Student: Which surface of the target does this antibody cover? The target is a putative acyl-CoA-binding protein from Neoptera, and the binder is an Fv with a heavy chain (HC) and a light chain (LC), each numbered straight through from its first residue.
Target sequence: MHVITLKEKFRWAAENVKNLKEKPNEDELLEIYALYKQAEFGDCNNPQPNFLDFIGIAKWLSWNSKKGLPSENAMEEYIKHTEAIVKKYGLKE
Starting binder, HC then LC: VH: EVKLVESGGGLVQPGGSLKLSCATSGFTLSKASMYWVRQNSEKRLEWVAFIEKDEGRTFYADIVKGRFTISRDNAKNTLYLQMSRLKSEDTAMYYCTRTTLVMNDDGDLKTVLDDWGQGTLVTVSA VL: DIQMTQTTSSLSASLGDRVTISCRASQDIDNFLNWYQQKPDGTVKLLIFYASNLESGVPSRFSGSGSGTDYSLTISNLEQEDIATYFCQQSYSIFATFGGGTKLEIL

Predicted complex (target, then binder):
Amino acid sequence: MHVITLKEKFRWAAENVKNLKEKPNEDELLEIYALYKQAEFGDCNNPQPNFLDFIGIAKWLSWNSKKGLPSENAMEEYIKHTEAIVKKYGLKE
Amino acid sequence: EVKLVESGGGLVQPGGSLKLSCATSGFTLSKASMYWVRQNSEKRLEWVAFIEKDEGRTFYADIVKGRFTISRDNAKNTLYLQMSRLKSEDTAMYYCTRTTLVMNDDGDLKTVLDDWGQGTLVTVSA
Amino acid sequence: DIQMTQTTSSLSASLGDRVTISCRASQDIDNFLNWYQQKPDGTVKLLIFYASNLESGVPSRFSGSGSGTDYSLTISNLEQEDIATYFCQQSYSIFATFGGGTKLEIL
């Protein structure tokens, strides 16, 4: 009997967010982006982007807000947030 | 059902002023970054003004700096472009647009100009 | 500023044809390239983002490709509704700049 691993659930969640009926709002997207980056790459070590690059700063700040969060915990939070997003917006057929 | 409707265009003499409006619905204006983009008679598109979400900064293309002011009234869901000292080269169709984030196939976030109004025509002629 | 060039300003084709519209950037933009469709009535909508990603609700006969400085929009199996002007736009720099547009007419 195969037990579904955390990594398998994480990968499935990542596939589902690509197949939504409607686009999530910017805050929802930045949250799951940050959790994805923390899960895959750990703490952000990139320098802060140019202050005029407001989207780059938002992405950088969001990822940095997860500093110290272990990969497995970031995966768990990512799955939780993506499940809520799927419930709110629905999946394409 | 995002909706953007521009108004306030018209015929104006050089040196004159106009205030354009963009009525918005289907999203929270205070949480959106917005552009004014214009299209001239040669069909070229160029950005003229930008306002960040969350009461953020305003930015202007060099060719309009000091003459145009972007602003918004979040309670009325309306974006504005105050234009002054208008020149013949300011003749264009003026669009308001919303910048949004979309997720690409690799799970990264990218900026797009996802929503466009129908435009309002400004003609600057002697 | 990053300059975007669409050397073909207009293009004629027949229904069912495959057409390719080119866009060149003045520097490497690392696939930060979007495509927009402007219908004859002036309405504009996003087709492709990040060079090759299809926007939700856009027909699969539209596709994007390219890298570095050179990008293309391909429309296969051309339909009457595809009469429009197509613009590329770079999102590499902080502020958007657009190509000059390519008007597509169907014979």
């Amino acid at each position: 009997m195969h037990v579904i691993t955390l990594k398998e659930k994480f990968r499935w969640a990542a596939e589902n967010v690509k197949n939504l009926k409607e686009k999530p709002n910017e805050d929802e997207l930045l949250e799951i982006y940050a959790l994805y980056k923390q899960a895959e790459f750990g703490d952000c070590n990139n320098p802060q982007p140019n202050f005029l690059d407001f989207i780059g700063i938002a992405k950088w700040l969001s990822w940095n807000s997860k500093k110290g969060l272990p990969s497995e915990n970031a995966m768990e939070e990512y799955i939780k947030h993506t499940e809520a997003i799927v419930k709110k917006y629905g999946l394409k057929e | 059902e995002v909706k953007l409707v521009e108004s306030g265009g018209g015929l104006v003499q050089p040196g004159g002023s106009l205030k354009l409006s963009c009525a918005t619905s289907g999203f929270t204006l205070s949480k959106a970054s917005m552009y004014w983009v214009r299209q001239n008679s040669e069909k070229r598109l160029e950005w003229v003004a930008f306002i960040e979400k969350d009461e953020g900064r305003t930015f202007y293309a060099d060719i309009v700096k000091g003459r145009f002011t972007i602003s918004r009234d979040n309670a009325k869901n309306t974006l504005y472009l105050q234009m002054s000292r208008l020149k013949s080269e300011d003749t264009a169709m003026y669009y308001c647009t919303r910048t949004t984030l979309v997720m690409n196939d690799d799970g990264d976030l990218k900026t797009v100009l996802d929503d466009w109004g129908q435009g309002t025509l400004v003609t600057v002629s002697a | 500023d990053i300059q975007m060039t669409q050397t073909t300003s207009s293009l004629s084709a027949s229904l069912g044809d495959r057409v390719t519209i080119s866009c060149r950037a003045s520097q490497d933009i690392d696939n930060f390239l979007n495509w927009y469709q402007q219908k004859p009535d002036g309405t504009v909508k996003l087709l492709i983002f990040y060079a090759s990603n299809l926007e939700s609700g856009v027909p699969s006969r539209f596709s994007g490709s390219g890298s570095g400085t050179d990008y293309s929009l391909t429309i296969s199996n051309l339909e009457q509704e595809d009469i429009a002007t197509y613009f590329c736009q770079q999102s590499y720099s902080i502020f958007a700049t657009f190509g000059g547009g390519t008007k597509l007419e169907i014979l």

Tutor: It covers a mostly helical face with greasy and charged patches side by side. Target Leu29, Leu30, Tyr33 and Ile55 form a nonpolar patch, and target Phe51, Leu52 and Phe54 add a second one around a loop. Lysines surround them, notably target Lys18, Lys23, Lys37 and Lys59, with an acid at target Glu26. The CDR-H3 loop lies across the helices, while CDR-H2 and the light chain reach the Phe54 side and Lys23. All of this, structures and binding outcomes alike, comes from computer models, so none of it should be read as an experimental finding.

Student: Start with CDR-H3. HC Leu101 packs against target Glu26 and Ile55. What's isoleucine in place of HC Leu101 likely to do to binding?

Tutor: Likely enhance it, so the mutation is carried forward. HC Ile101 keeps both contacts and adds target Leu29, while HC Lys53 now forms a salt bridge with target Glu26. HC Glu52 loses its contact with target Phe54. The likely gain is a better nonpolar fit, since the two side chains differ only in shape.

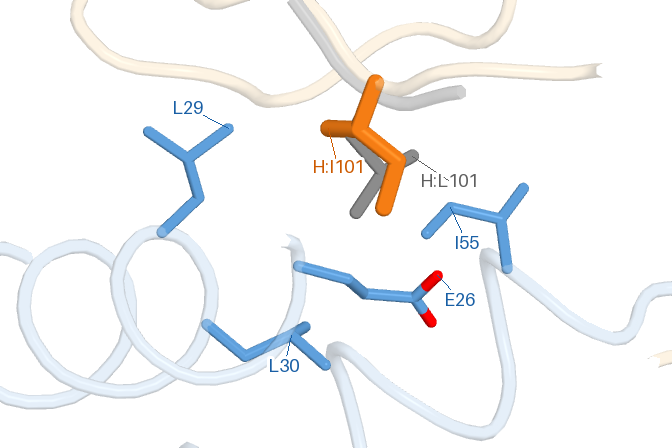
Isoleucine in place of HC Leu101, old side chain gray and new one orange, with target Glu26, Leu29, Leu30 and Ile55 in blue. Throughout, dashed lines are the polar contacts of just the one model drawn; the discussion ignores those that don't recur across predictions.

Student: Next, CDR-L3. LC Ile94 rests on target Leu52, Asp53 and Phe54. Predict the outcome of valine in place of LC Ile94 on complex formation with the target.

Tutor: Complex formation is predicted to be essentially unaffected, so the running best keeps isoleucine. LC Val94 still touches target Leu52 and Phe54 but not Asp53. Valine is a slightly smaller nonpolar side chain, which probably suits this spot about as well.

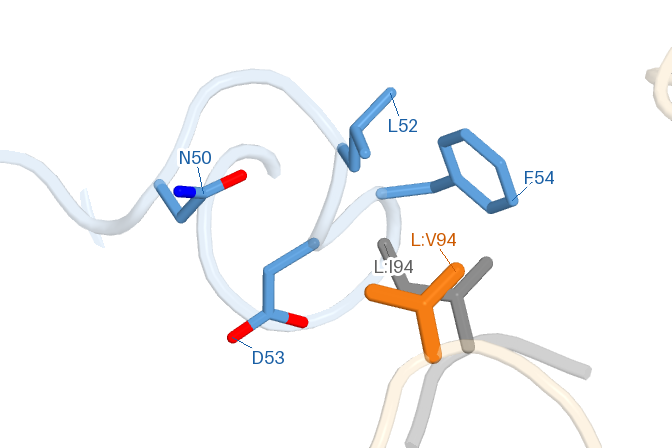
Valine in place of LC Ile94, with target Asn50, Leu52, Asp53 and Phe54.

Student: Back in CDR-H3, HC Asp108 forms a salt bridge with target Lys59. HC Leu109 packs against target Leu29, Leu30, Tyr33 and Lys59, and its backbone hydrogen-bonds to Lys59. Does alanine in place of HC Asp108, together with glutamate in place of HC Leu109, render the binder less effective at binding the target?

Tutor: Yes, far less effective, by prediction, and neither mutation is kept. The model can't place either new residue reliably, so there are no contacts to compare. Losing a charge that pairs with lysine and putting an acid among leucines could both hurt, but this trial can't separate them.

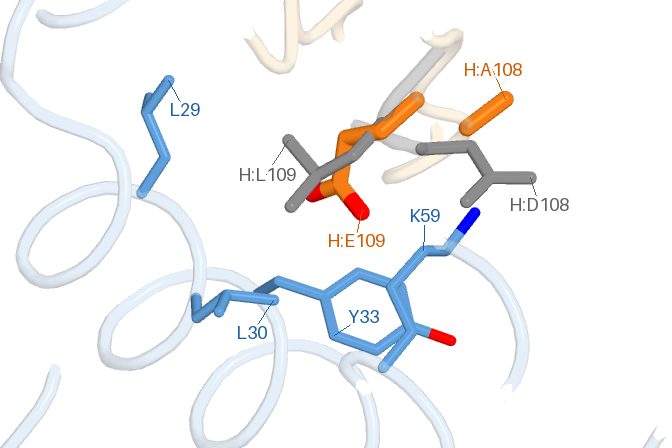
Alanine in place of HC Asp108 and glutamate in place of HC Leu109, with target Leu29, Leu30, Tyr33 and Lys59.

Student: HC Phe50, in CDR-H2, packs against target Phe54, and LC Ser56, in CDR-L2, hydrogen-bonds to target Lys92. What's glutamine in place of HC Phe50, with glycine in place of LC Ser56, likely to do to binding?

Tutor: Likely diminish it, so the running best stands. HC Gln50 still touches target Phe54, and HC Glu52 now does too, but LC Gly56 is left with only a slight brush against Lys92, and LC Ile94 loses Phe54. Glutamine is probably a poorer partner for an aromatic ring than phenylalanine, though the glycine may share the blame.

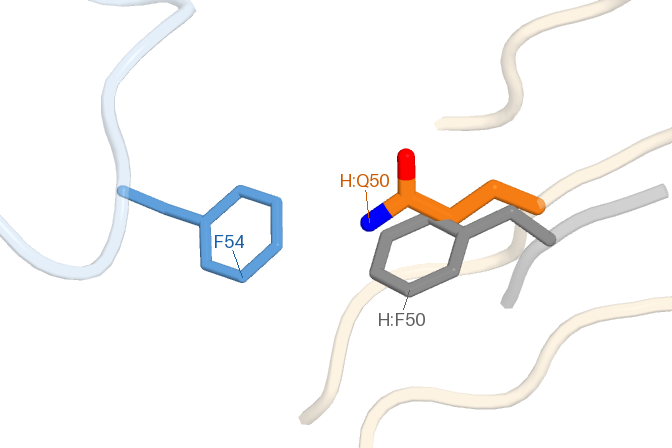
Glutamine in place of HC Phe50, with target Phe54.

Student: Now HC Asp108 alone, still paired with target Lys59. Predict the outcome of glutamate in place of HC Asp108 on complex formation with the target.

Tutor: Complex formation is predicted to be strongly disfavoured, and aspartate stays. Yet HC Glu108 is modelled in salt bridges with both target Lys37 and Lys59, and HC Glu52 and Met103 gain contacts with Phe54 and Leu29. The contacts don't explain the drop. Glutamate's extra length may simply not fit.

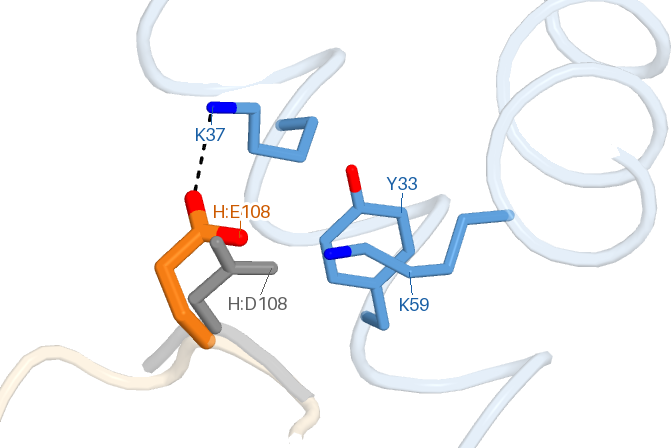
Glutamate in place of HC Asp108, with target Tyr33, Lys37 and Lys59.

Student: HC Asp106 only grazes target Tyr36, while LC Ser56 hydrogen-bonds to target Lys92. Does proline in place of HC Asp106, together with valine in place of LC Ser56, render the binder less effective at binding the target?

Tutor: No, more effective, according to the prediction, and both mutations join the running best. HC Pro106 now packs against target Ala14, Lys18 and Tyr36. LC Val56 gives up Lys92 for Lys23, which LC Glu55 also packs against, and HC Glu52 and Phe59 both reach Phe54. The added nonpolar contact probably helps, but the two mutations can't be credited separately.

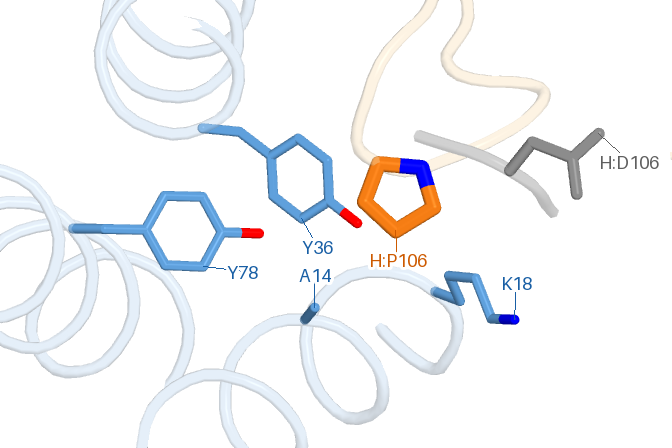
Proline in place of HC Asp106, the old binder laid onto the new pose, with target Ala14, Lys18, Tyr36 and Tyr78.

Student: Its neighbour, HC Gly107, lies close to target Tyr33, Tyr36 and Lys37 with hardly any contact. What's phenylalanine in place of HC Gly107 likely to do to binding?

Tutor: Likely diminish it, so glycine stays. HC Phe107 does pack against target Ile32, Tyr33 and Tyr36, and HC Asp105 gains a salt bridge with Lys18. But HC Pro106 loses Lys18 and Tyr36, and HC Phe59 loses Phe54. The large ring probably crowds out its neighbour's contacts.

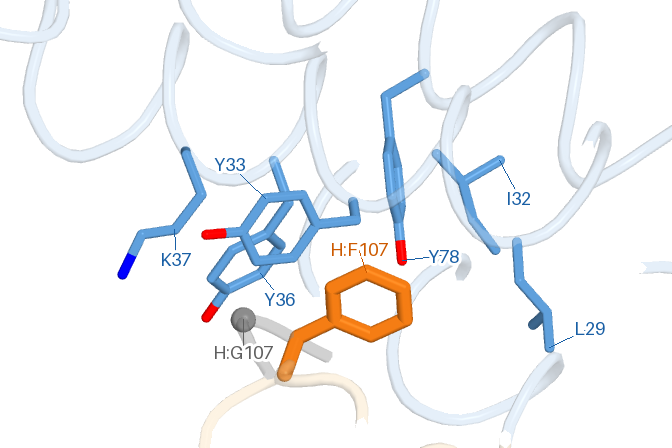
Phenylalanine in place of HC Gly107, with target Leu29, Ile32, Tyr33, Tyr36, Lys37 and Tyr78.

Student: HC Phe50 still packs against target Phe54, and LC Glu55 forms a salt bridge with target Lys23. Predict the outcome of glutamine in place of HC Phe50, with valine in place of LC Glu55, on complex formation with the target.

Tutor: Complex formation is predicted to be disfavoured, and neither mutation is kept. HC Gln50 holds on to Phe54, but LC Val55 has no lasting contact with the target. HC Asp114 also loses its salt bridge with Lys23, and LC Val56 lets go of that lysine, though HC Ile101 gains a backbone hydrogen bond to it. Valine can't offer lysine a charge, which is a likely part of the loss.

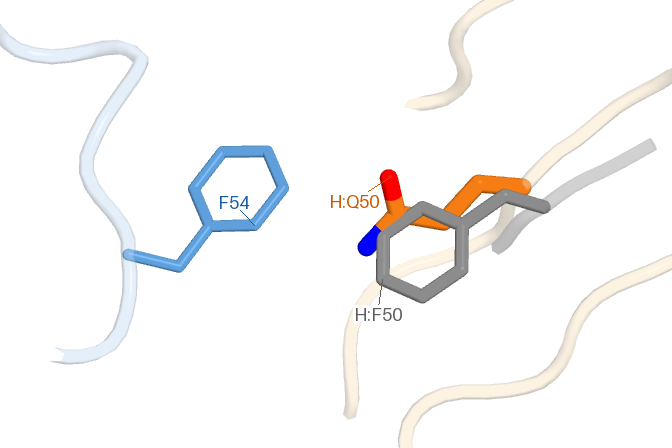
Glutamine in place of HC Phe50, with target Phe54.

Student: HC Asp108 is still bridged to target Lys59, and LC Ile94 touches target Leu52 and Phe54. Does glutamate in place of HC Asp108, together with valine in place of LC Ile94, render the binder less effective at binding the target?

Tutor: Yes, much less effective, the models predict, so both original residues stay. This time HC Glu108 has no stable contact with the target at all. LC Val94 sits on Leu52 and Asp53, HC Met103 gains Leu29, and HC Phe59 loses Phe54. Valine at LC 94 was tolerated earlier on its own, so the longer acid is the likelier culprit.

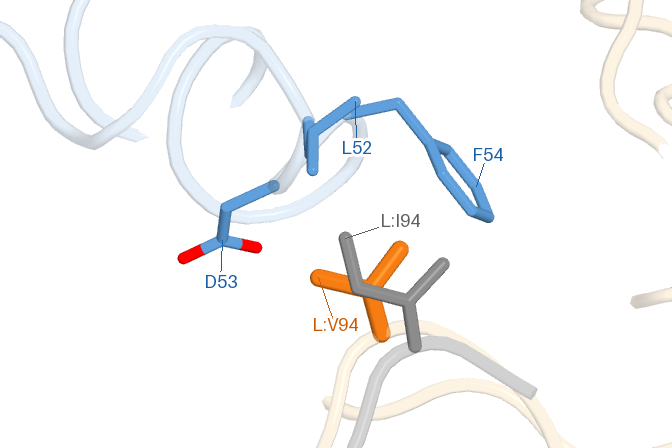
Valine in place of LC Ile94, with target Leu52, Asp53 and Phe54.

Student: Three at once. HC Glu52 rests on target Phe54, HC Met103 on Val17 and Lys18, and HC Thr111 on Ile55. What are methionine in place of HC Glu52, glutamate in place of HC Met103 and arginine in place of HC Thr111 likely to do to binding?

Tutor: Likely diminish it severely, so none is carried forward. HC Met52 keeps Phe54, but HC Glu103 and Arg111 barely meet the target. HC Arg57 loses its hydrogen bond to the backbone of Phe51, while HC Val102 picks up Lys23. Charged side chains probably fill these nonpolar contacts poorly, though the blame can't be divided.

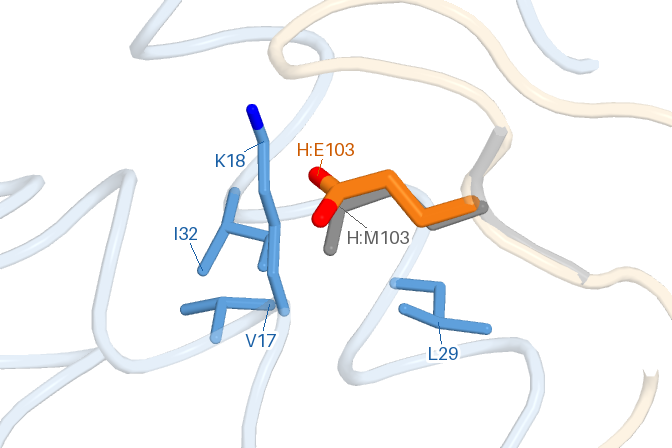
Glutamate in place of HC Met103, with target Val17, Lys18, Leu29 and Ile32.

Student: HC Leu109 by itself now, against target Leu29, Leu30, Tyr33 and Lys59, with its backbone hydrogen bond to Lys59. Predict the outcome of aspartate in place of HC Leu109 on complex formation with the target.

Tutor: Complex formation is predicted to be strongly disfavoured, and leucine stays. The model can't settle where HC Asp109 goes. A small charged side chain is probably a bad match for the greasy patch, even with a lysine nearby.

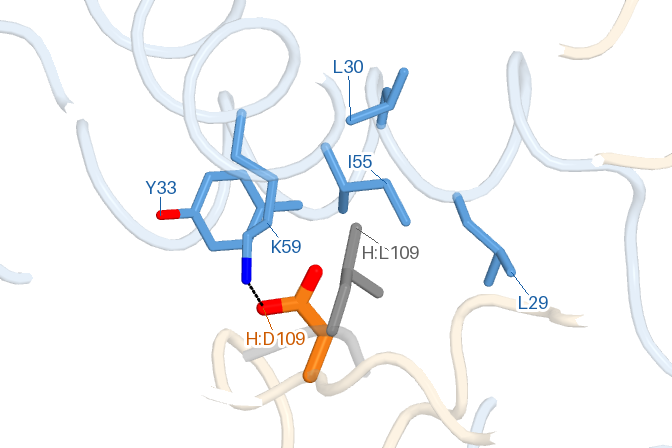
Aspartate in place of HC Leu109, with target Leu29, Leu30, Tyr33, Ile55 and Lys59.

Student: Same residue, same contacts, but a nonpolar replacement. Does valine in place of HC Leu109 render the binder less effective at binding the target?

Tutor: Yes, less effective, by prediction, though the drop is smaller than with aspartate. Leucine remains in the running best. HC Val109 touches target Ile55 and Lys59 but loses Leu29, Leu30, Tyr33 and the backbone hydrogen bond. HC Val102 gains Lys23. Valine is probably too short to fill the patch.

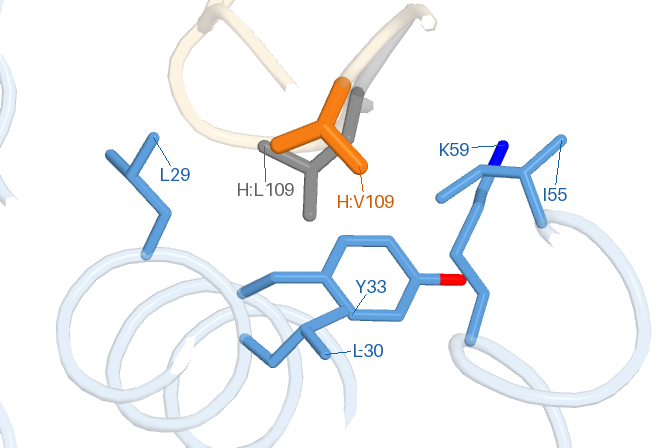
Valine in place of HC Leu109, with target Leu29, Leu30, Tyr33, Ile55 and Lys59.

Student: HC Glu52 packs against target Phe54, while HC Asn104 and Asp105 have no lasting contact. What are asparagine in place of HC Glu52, valine in place of HC Asn104 and serine in place of HC Asp105 likely to do to binding?

Tutor: Likely enhance it, so all three enter the running best. HC Asn52 still rests on Phe54, HC Val104 and Ser105 remain clear of the target, and LC Ile94 loses Phe54. Nothing in the contacts accounts for the gain, and it can't be assigned to any one of the three.

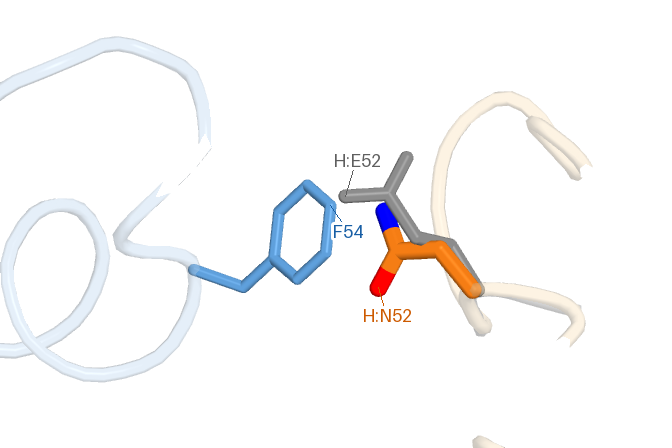
Asparagine in place of HC Glu52, with target Phe54.

Student: HC Asn52 now sits on target Phe54, and HC Asp108 still pairs with Lys59. Predict the outcome of phenylalanine in place of HC Asn52, with tryptophan in place of HC Asp108, on complex formation with the target.

Tutor: Complex formation is predicted to be strongly disfavoured, and neither mutation is kept. HC Phe52 keeps Phe54, but HC Trp108 only skims Tyr33 and has no charge to offer Lys59. That lost salt bridge is a probable cause, although the two mutations came together.

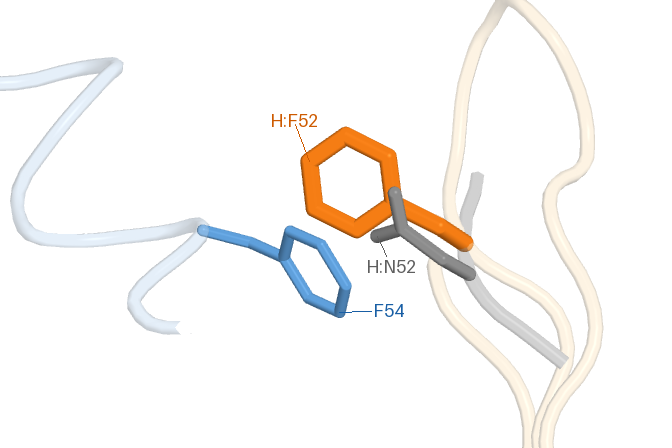
Phenylalanine in place of HC Asn52, with target Phe54.

Student: LC Glu55 packs against target Lys23 and forms a salt bridge with it. Does tryptophan in place of LC Glu55 render the binder less effective at binding the target?

Tutor: Yes, less effective, the prediction says, so glutamate stays. LC Trp55 still packs against Lys23 but can't form the salt bridge, and HC Asp114 loses its own bridge to that lysine. LC Ile94 gains Asp53. The missing negative charge is the likely reason.

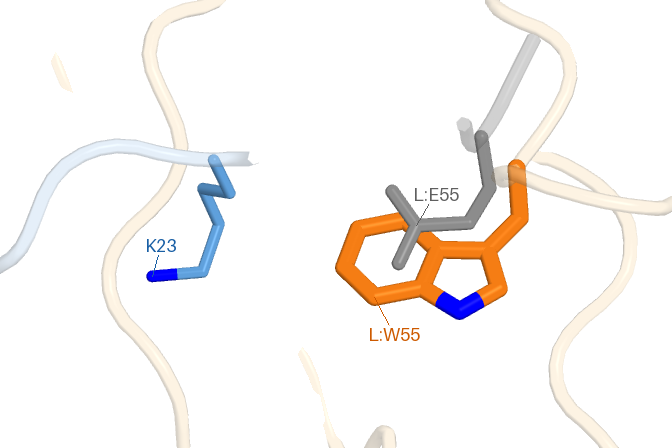
Tryptophan in place of LC Glu55, with target Lys23.

Student: HC Pro106 packs against target Ala14 and Tyr36. What's valine in place of HC Pro106 likely to do to binding?

Tutor: Likely diminish it, so proline stays. Oddly, HC Val106 keeps both contacts and adds Lys18, while HC Met103 loses Lys18. Those changes don't explain the result.

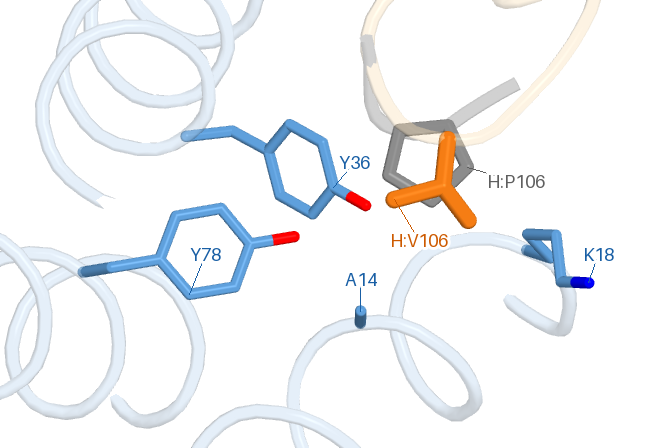
Valine in place of HC Pro106, with target Ala14, Lys18, Tyr36 and Tyr78.

Student: And a larger side chain there, starting from the same contacts with target Ala14 and Tyr36? Predict the outcome of phenylalanine in place of HC Pro106 on complex formation with the target.

Tutor: Complex formation is predicted to be disfavoured, and proline stays again. HC Phe106 barely reaches Tyr36 and loses Ala14. HC Met103 shifts from Lys18 to Leu29 and Ile32. The ring is probably too bulky to settle where proline does.

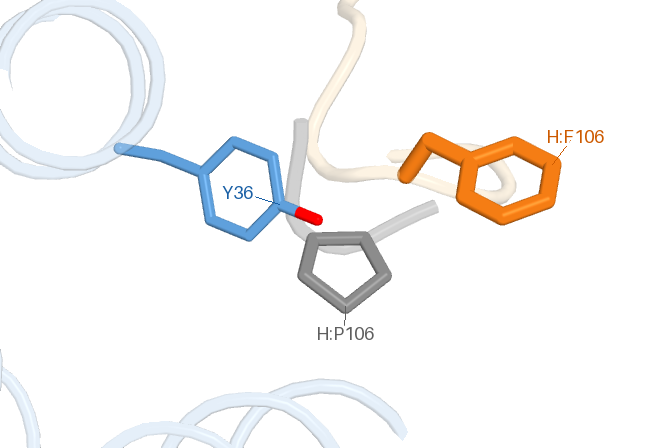
Phenylalanine in place of HC Pro106, the old binder laid onto the new pose, with target Tyr36.

Student: Over in CDR-L1, LC Phe32 has no lasting contact with the target. Does asparagine in place of LC Phe32 render the binder less effective at binding the target?

Tutor: No, more effective, by prediction, and the mutation is carried forward. LC Asn32 doesn't touch the target either. LC Ile94 trades Leu52 for Phe54, but that swap is too small to explain the gain.

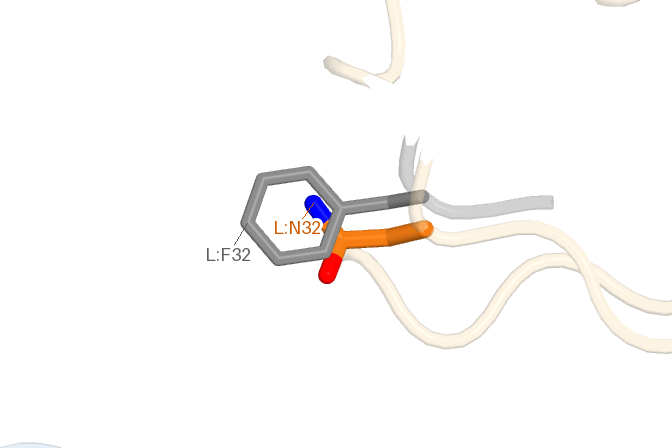
Asparagine in place of LC Phe32, with no target residue close enough to be drawn.

Student: So which design finishes as the overall best?

Tutor: This last one, predicted to bind far better than the start. It carries HC Asn52, Ile101, Val104, Ser105 and Pro106, plus LC Asn32 and Val56.
Final binder, HC then LC: VH: EVKLVESGGGLVQPGGSLKLSCATSGFTLSKASMYWVRQNSEKRLEWVAFINKDEGRTFYADIVKGRFTISRDNAKNTLYLQMSRLKSEDTAMYYCTRTTIVMVSPGDLKTVLDDWGQGTLVTVSA VL: DIQMTQTTSSLSASLGDRVTISCRASQDIDNNLNWYQQKPDGTVKLLIFYASNLEVGVPSRFSGSGSGTDYSLTISNLEQEDIATYFCQQSYSIFATFGGGTKLEIL

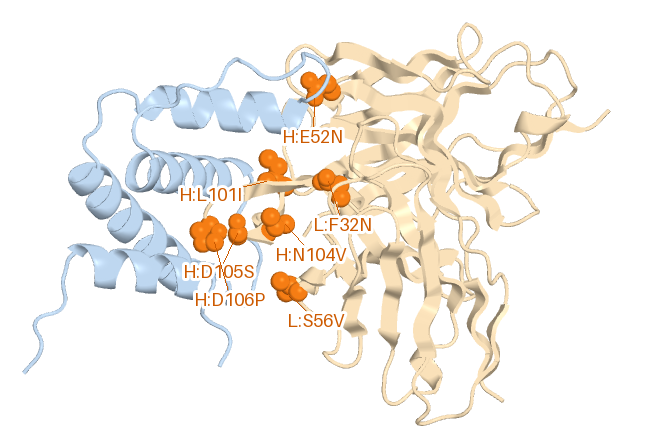
The whole final complex, target pale blue and binder pale orange, with the side chains that differ from the start as orange spheres.

Student: What does this target want from a binder?

Tutor: The predictions favor a greasy centre with acids placed to meet the lysines. At HC 109 they favor leucine against target Leu29, Leu30 and Tyr33: valine falls short, and acids fare far worse. At HC 108 they favor aspartate for Lys59, and every trial that replaces it, even with glutamate, loses heavily. LC Glu55 suits Lys23, and both uncharged replacements coincide with losing HC Asp114's bridge as well.

Around that core, isoleucine is favored at HC 101 and proline at HC 106, where valine and phenylalanine both do worse. Glycine looks best left alone at HC 107. Phenylalanine at HC 50 seems to suit target Phe54, but glutamine was only tried alongside other mutations. LC 94 accepts isoleucine or valine.

Avoid acids in the greasy patch, bulk at HC 106 and 107, and anything that costs the lysines their partners. Remember, too, that some predicted gains come from residues that never touch the target, so contacts alone don't tell the whole story.